# Designing a minibinder against CheW

The target is the chemotaxis protein CheW from Paenibacillus.

Target sequence: MQGTGQEQYVEFGIESEQYAIRIQDIHEIIKMQNITQIPNVMPYVKGVINLRGKIVPVISLRNLFQHDEKEYSKTTRIVVVHHQEDAVGIVVDRVNKVTTFSDIQLPPDCVGGISGSFFTGIGFTDSGLVGILKLDEVLVHE

Starting binder sequence: QPVPFRFVLLISYVHEYMKKAGVKTKEEFKKAFKELIKYLAKSLSKKAIKFLIEYYDFFKDLFFLQ

Computed backbone of the complex, before any changes:
Amino acid sequence: MQGTGQEQYVEFGIESEQYAIRIQDIHEIIKMQNITQIPNVMPYVKGVINLRGKIVPVISLRNLFQHDEKEYSKTTRIVVVHHQEDAVGIVVDRVNKVTTFSDIQLPPDCVGGISGSFFTGIGFTDSGLVGILKLDEVLVHE
Amino acid sequence: QPVPFRFVLLISYVHEYMKKAGVKTKEEFKKAFKELIKYLAKSLSKKAIKFLIEYYDFFKDLFFLQ
Repeated sequence: MQGTGQEQYVEFGIESEQYAIRIQDIHEIIKMQNITQIPNVMPYVKGVINLRGKIVPVISLRNLFQHDEKEYSKTTRIVVVHHQEDAVGIVVDRVNKVTTFSDIQLPPDCVGGISGSFFTGIGFTDSGLVGILKLDEVLVHE
Repeated sequence: QPVPFRFVLLISYVHEYMKKAGVKTKEEFKKAFKELIKYLAKSLSKKAIKFLIEYYDFFKDLFFLQ
């Protein structure tokens, strides 16, 4: 449904690309911290972190979207989301801003080499396209 | 085959279960884990249970690391 109410999103980046998650799905955004690795998981599953006594799994969108590995930087963030009573951290290259989109279109089958199934919509802005993530697909991808 | 991400989510569940059970020692952890497996075997797939058993040491080490 094209929006008649202006939901807020957090916009973040991977390489030169922009993505967004609804602010209501975000628990918090934190700086990188030590990640405890889990044996025998897909490369995009980085491990778990201890977030104030809670164990939270962490995934990398960079790896999930088949980008090359890159060293974490001062701008690297973990976006902790709520999904189906679970908390999951998502590593992103940077967090840009909180924004709204007046123009959201259905995702095409493919967006820049990435399956459109990863998105619920594409936000059109003056500065370019923003892929609105479909958390069901991102967090349960096999 | 890599562990499915849906099983990775169980790590958080096991950790919370042990915290709520008041586990203090490795002996208590082992006992509580056996009871948890009996309970979960009623609702989870055989593959999920196999994951939990196989990763027992990981869950235990993680819990006492903190």

All structures and effects on binding described here are computed by a model, not measured.

## Round 1

Swapping Val3Trp + Leu9Ile + Leu62Phe into the starting binder is predicted to weaken binding greatly. In the binder's opening loop, Trp3 adds a backbone hydrogen bond to target Met42 and rests against target Asn40 and Val41. Phe62, in helix 3, reaches target Thr36, while Ile9, in helix 1, loses most of leucine's contact with target Asp86. The added contacts do not explain the setback, and the starting design remains the template for the next swaps.

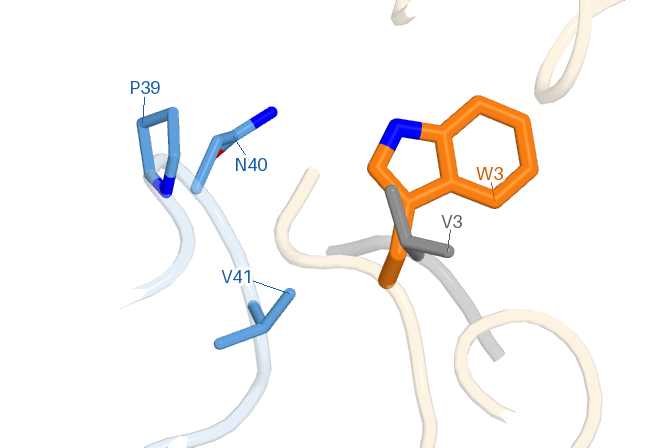
Val3Trp, with the old side chain in gray, the new one in orange, and target Pro39, Asn40 and Val41 in blue. Throughout, dashed lines are the polar contacts of just the one model drawn; some don't hold up in repeat predictions, and the text doesn't count them.

## Round 2

Phe5Leu is predicted to strengthen binding. In helix 1, Phe5 occupies a hydrophobic patch formed by target Val45, Pro57, Ile59, Val88 and Leu139. Leucine keeps Pro57, Ile59 and Leu139, and both touches target Tyr44 and hydrogen-bonds to it through its own backbone. Binder Val3 also gains a backbone hydrogen bond with target Met42. The smaller side chain may let this end of the binder settle closer. This design becomes the template.

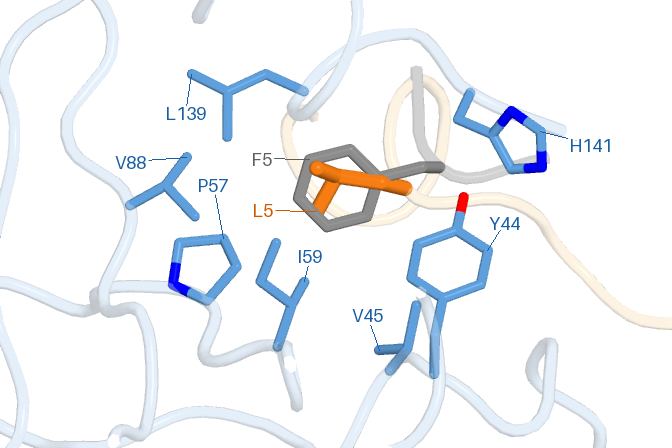
Phe5Leu among target Tyr44, Val45, Pro57, Ile59, Val88 and Leu139.

## Round 3

With Ser12Asp + His15Tyr + Glu16Gln, all in helix 1, the design is expected to be a stronger binder. Asp12 keeps serine's hydrogen bond to the backbone of target Ile55 and adds a salt bridge with target Lys54. Tyr15 lies against Ile55, as histidine did. Gln16 trades a glancing contact with Lys54 for a hydrogen bond to the backbone of target Gly53. The new polar pairings plausibly help, though no swap can be credited alone. All three carry forward.

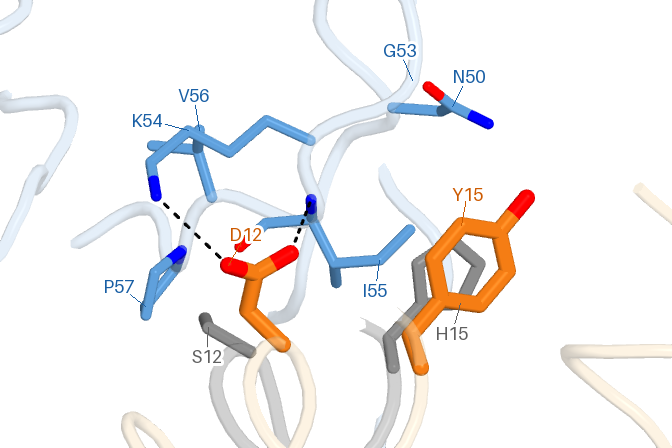
Ser12Asp and His15Tyr beside target Gly53, Lys54 and Ile55.

## Round 4

Asp12Glu + Gln16His + Leu62Ser is expected to give a much weaker binder. Glu12 is still negative and still touches target Lys54, but the longer side chain makes no salt bridge. His16 loses the hydrogen bond to target Gly53, and small, polar Ser62 gives up leucine's contact with target Ile55. Any of these losses could contribute. The template is unchanged.

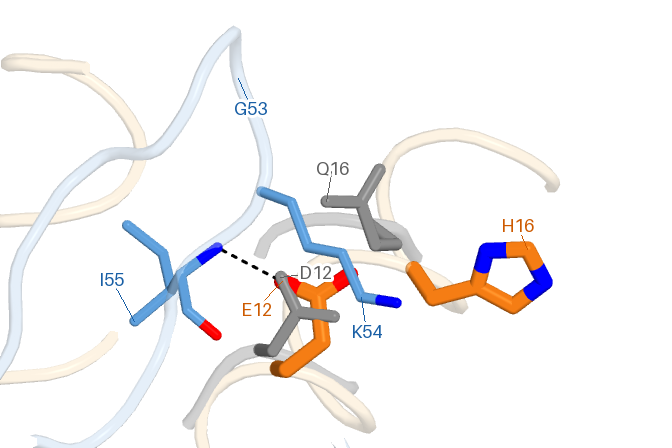
Asp12Glu and Gln16His with target Gly53, Lys54 and Ile55.

## Round 5

Pro2Leu + Leu9Ile + Gln16Lys is predicted to weaken binding and is not kept. Leu2, in the opening loop, adds contact with target Asn40, but Ile9 loses target Pro57. Lys16 replaces the hydrogen bond to target Gly53 with a positive charge near target Lys54, and binder Lys19 loses its own bond to Gly53. Charge repulsion is a likely part of the cost.

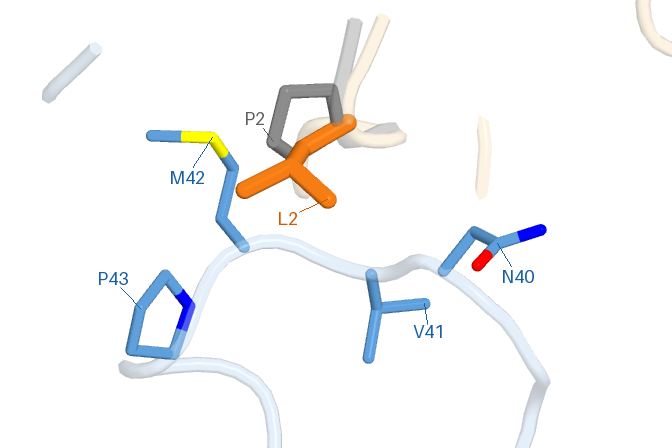
Pro2Leu next to target Asn40, Val41, Met42 and Pro43.

## Round 6

For Pro2Leu + Val8Ser + Leu62Tyr, the prediction is much weaker binding. Leu2 again reaches target Asn40, and Tyr62 adds target Thr36 and Val48. In helix 1, however, Val8 sat against target Ile38, Val45 and Pro57, a surface that serine only grazes. A small hydroxyl group probably suits that hydrophobic patch poorly. Binder Lys19 also loses its bond to target Gly53, and the template stays.

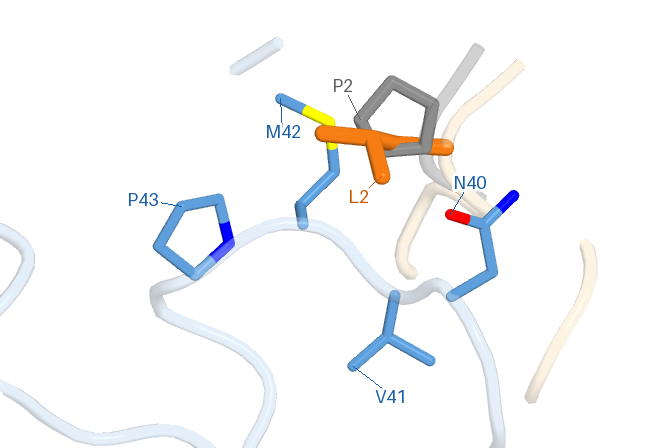
Pro2Leu and the target stretch from Asn40 to Pro43.

## Round 7

Leu5Val alone is predicted to weaken binding sharply. Valine still meets target Tyr44, Pro57 and Ile59, but misses target Val88 and Leu139, both of which leucine touches in the current template. With one carbon fewer, it appears too short to span the patch, so being hydrophobic is not enough here. Leu5 stays.

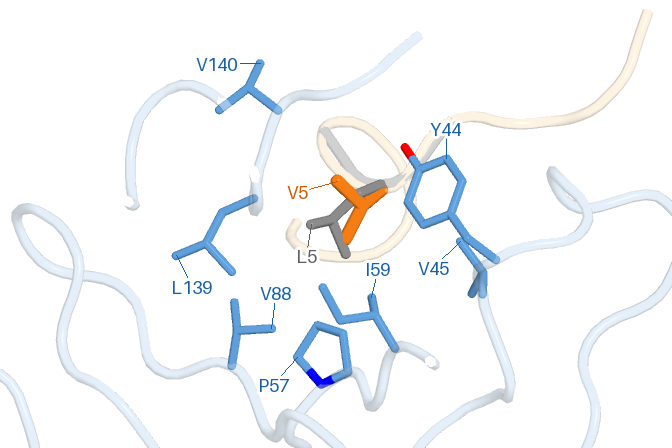
Leu5Val with target Tyr44, Pro57, Ile59, Val88 and Leu139.

## Round 8

The Arg6Asn variant is expected to be a weaker binder. Arg6, in helix 1, forms a salt bridge with target Glu142. Neutral asparagine still touches that residue, and binder Pro4 now does too, but simple contact apparently cannot replace the pairing of opposite charges. The template keeps arginine.

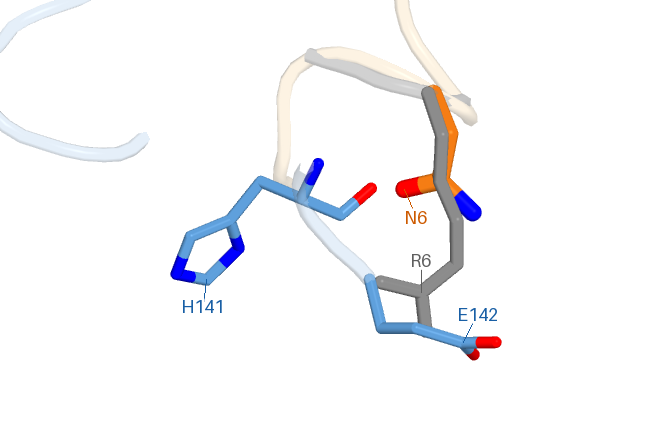
Arg6Asn near target His141 and Glu142.

## Round 9

Leu5Tyr + Tyr15Glu + Tyr55Trp is predicted to weaken binding severely and is dropped. In the template, Leu5 fills the hydrophobic patch, Tyr15 covers target Ile55, and Tyr55 in helix 3 lies against target Ile38 and Pro39. The variant cannot be placed reliably on the target, so there are no new contacts to interpret. Crowding at binder position 5 and a charge beside Ile55 are only possibilities.

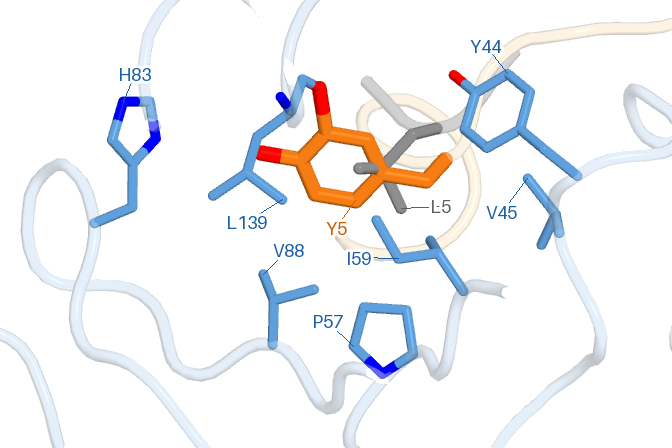
Leu5Tyr amid target Tyr44, Pro57, Ile59, Val88 and Leu139.

## Round 10

Asp12Trp yields what is expected to be a far weaker binder. Aspartate paired with target Lys54 and hydrogen-bonded to the backbone of target Ile55, whereas the variant has no dependable modelled position. A large neutral ring cannot form the salt bridge and may not fit so near the target strand. Asp12 is retained.

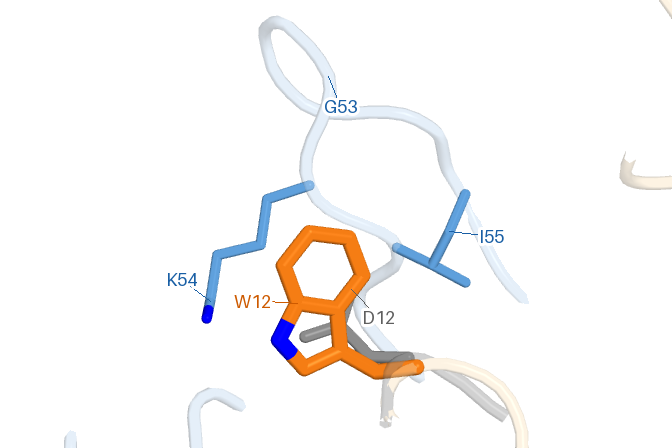
Asp12Trp beside target Gly53, Lys54 and Ile55.

## Round 11

Together, Arg6His + Asp12Arg are predicted to weaken binding greatly. They replace the salt-bridge partners of target Glu142 and Lys54, and where the binder then sits is uncertain. Histidine is mostly neutral, and Arg12 would bring a positive charge toward Lys54, so a poorer match of charges is a reasonable inference. Neither swap is kept.

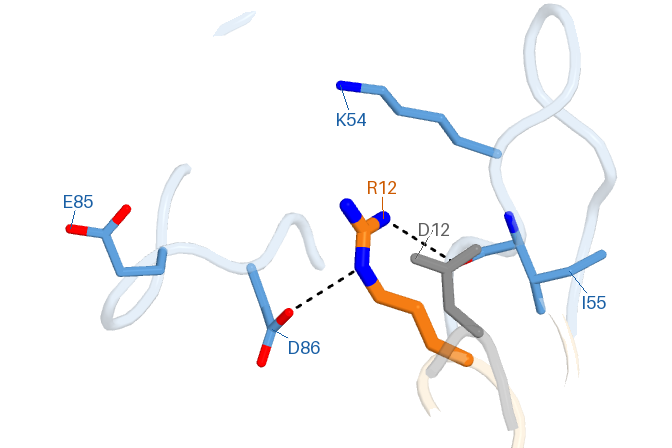
Asp12Arg with target Lys54, Ile55, Glu85 and Asp86.

## Round 12

Tyr55Ile leaves predicted binding about the same. Isoleucine keeps contact with target Ile38 and Pro39 but loses the hydrogen bond to the Pro39 backbone. Among other shifts, binder Phe51 gains target Ile38 and Val41, while binder Gln1 and Lys19 lose hydrogen bonds. Either tyrosine's bond matters little or the gains offset the losses. The template keeps Tyr55.

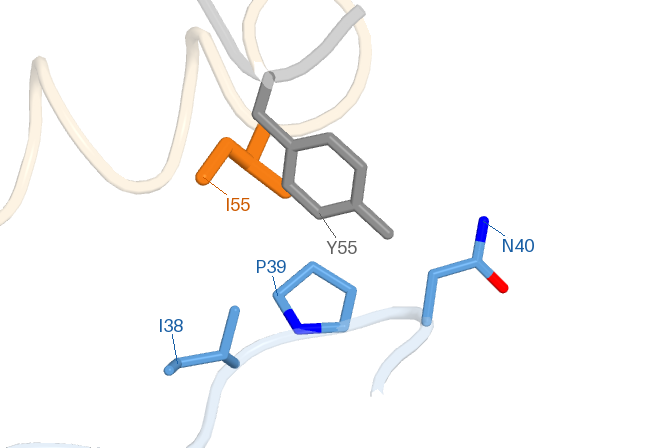
Tyr55Ile alongside target Ile38, Pro39 and Asn40.

## Round 13

Tyr56Ser + Phe63Tyr is predicted to strengthen binding. Neither of these helix 3 positions makes lasting contact with the target before or after, so the contacts do not explain the gain. An effect on the binder's own fold is conceivable. Both swaps enter the template.

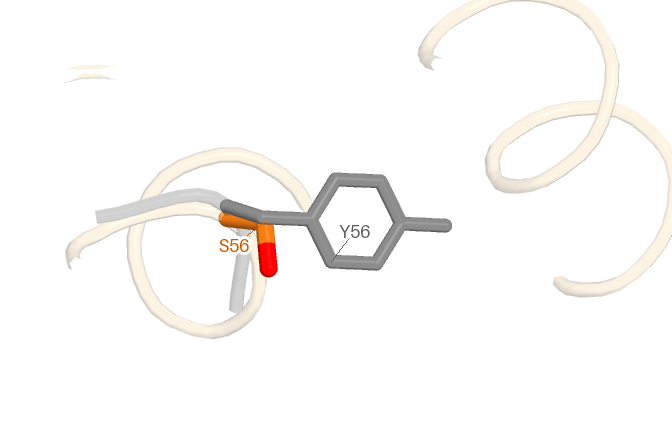
Tyr56Ser, with no target residue near enough to be drawn.

## Round 14

With Pro4Met + Phe58Ile, a much weaker binder is expected. Met4, in the opening loop, gains contact with target Glu142. In helix 3, Phe58 spanned target Thr36, Ile38 and Pro39, but isoleucine reaches only Pro39. Other contacts shift too: binder Val8 loses Ile38, and binder Gln66 loses its hydrogen bond to target Asn50. Removing the broad ring may be the main cost, though it is not tested alone. The template stands.

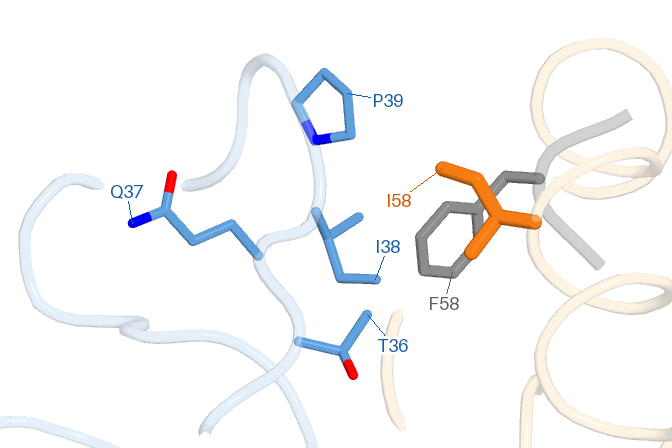
Phe58Ile facing target Thr36, Gln37, Ile38 and Pro39.

## Round 15

Leu5Tyr + Ile11Arg is predicted to weaken binding drastically and is set aside. Leu5 sat in its hydrophobic patch and Ile11, also in helix 1, leaned on target Ile38. No trustworthy arrangement emerges for the variant. Both swaps bring larger, more polar groups to nonpolar surfaces, which may be the trouble, but as in round 9 the effect of Tyr5 is not isolated.

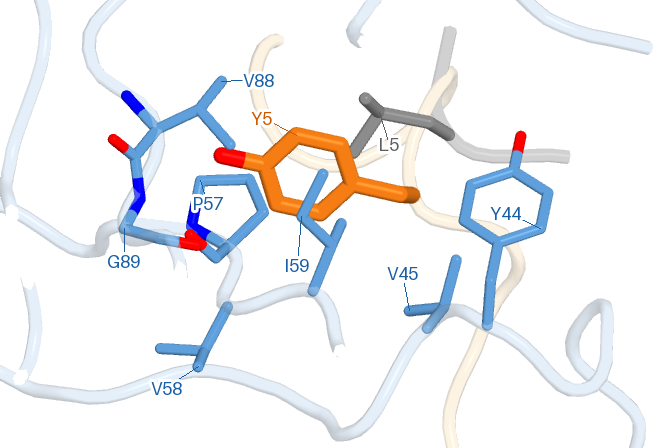
Leu5Tyr, with the variant overlaid on the earlier design's pose, among target Tyr44, Val45, Pro57, Ile59 and Val88.

## Round 16

The design carrying Arg6Asn + Asp12Glu + Phe58Tyr is expected to be a far weaker binder. Asn6 loses hold of target Glu142, and Glu12 again touches target Lys54 without a salt bridge. Tyr58 gains a hydrogen bond to the backbone of target Gln37 but loses target Thr36. The missing salt bridges probably outweigh that new bond, and the template is unchanged.

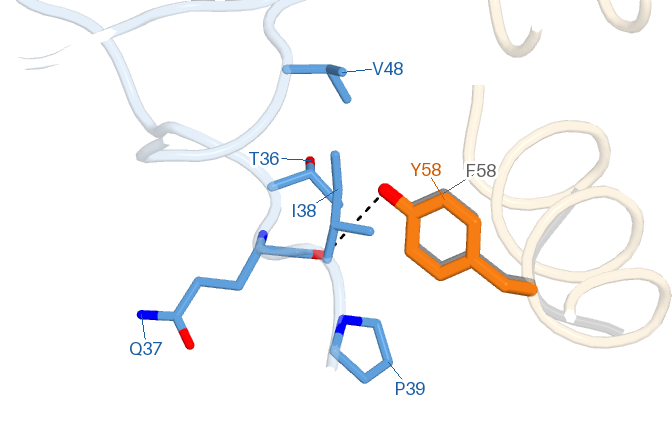
Phe58Tyr with target Thr36, Gln37, Ile38, Pro39 and Val48.

## Round 17

Glu54Asp + Leu62Phe makes essentially no difference to predicted binding. Binder position 54, in helix 3, has no persistent target contact with either acid. Phe62 keeps target Ile55 and adds target Thr36 and Val48, without evident benefit. This suggests that the setback in round 1 owes more to its other swaps, although the template differs. Neither swap carries forward.

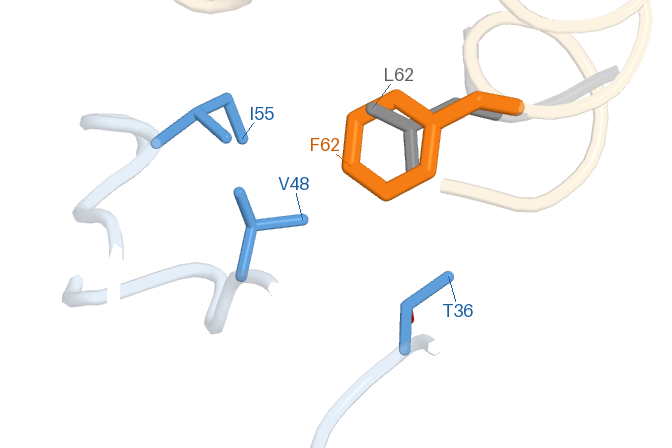
Leu62Phe near target Thr36, Val48 and Ile55.

## Round 18

Leu9Tyr + Asp12Gly is predicted to weaken binding. Tyr9 meets target Pro57 and Asp86 just as leucine did. Glycine, lacking a side chain, loses both the salt bridge with target Lys54 and the hydrogen bond to target Ile55, making it the likelier cause. The template stays as it is.

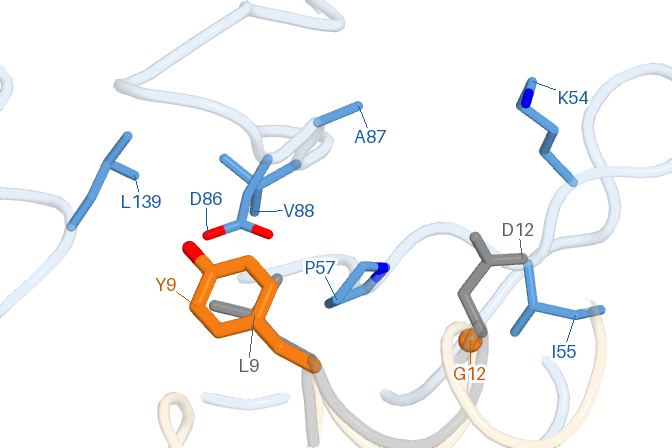
Leu9Tyr and Asp12Gly with target Lys54, Ile55, Pro57 and Asp86.

## The final design and what the target favors

The best design is the template from round 13, carrying Phe5Leu + Ser12Asp + His15Tyr + Glu16Gln + Tyr56Ser + Phe63Tyr. It is expected to be a much stronger binder than the starting design, and its interface is modelled with confidence.

Final binder sequence: QPVPLRFVLLIDYVYQYMKKAGVKTKEEFKKAFKELIKYLAKSLSKKAIKFLIEYSDFFKDLYFLQ

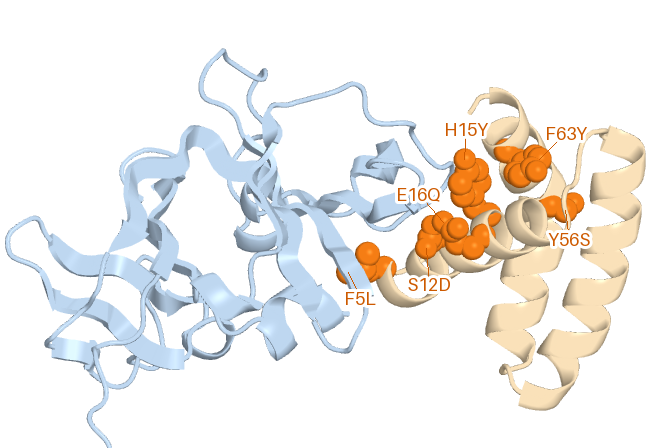
The whole final complex, with the target in pale blue, the binder in pale orange, and side chains that differ from the start as orange spheres.

The predictions favor a binder whose first helix covers the target's hydrophobic surface with side chains of matching size. At binder position 5, facing target Tyr44, Pro57, Ile59, Val88 and Leu139, leucine does better than phenylalanine and far better than valine. Binder Val8, Leu9 and Ile11 extend that cover over target Ile38 and Pro57.

They also favor matched charges around this surface: Arg6 for target Glu142, and the short acid Asp12 for target Lys54. Hydrogen bonds to the target backbone accompany these, from Asp12 to target Ile55, from Gln16 to target Gly53, and from the opening loop to target Asn40 and Met42. In helix 3, the favored design keeps Phe58 across target Thr36, Ile38 and Pro39, while positions 55 and 62 appear to accept isoleucine and phenylalanine, respectively.

Single swaps argue against shortening Leu5, neutralizing Arg6 or putting a bulky ring in place of Asp12. Combined swaps argue, less directly, against tyrosine at binder position 5, polar residues at 8 and 11, a positive charge near target Lys54, and a smaller side chain at 58. Throughout, the predictions tend to favor preserving hydrophobic fit and salt bridges over simply adding contacts.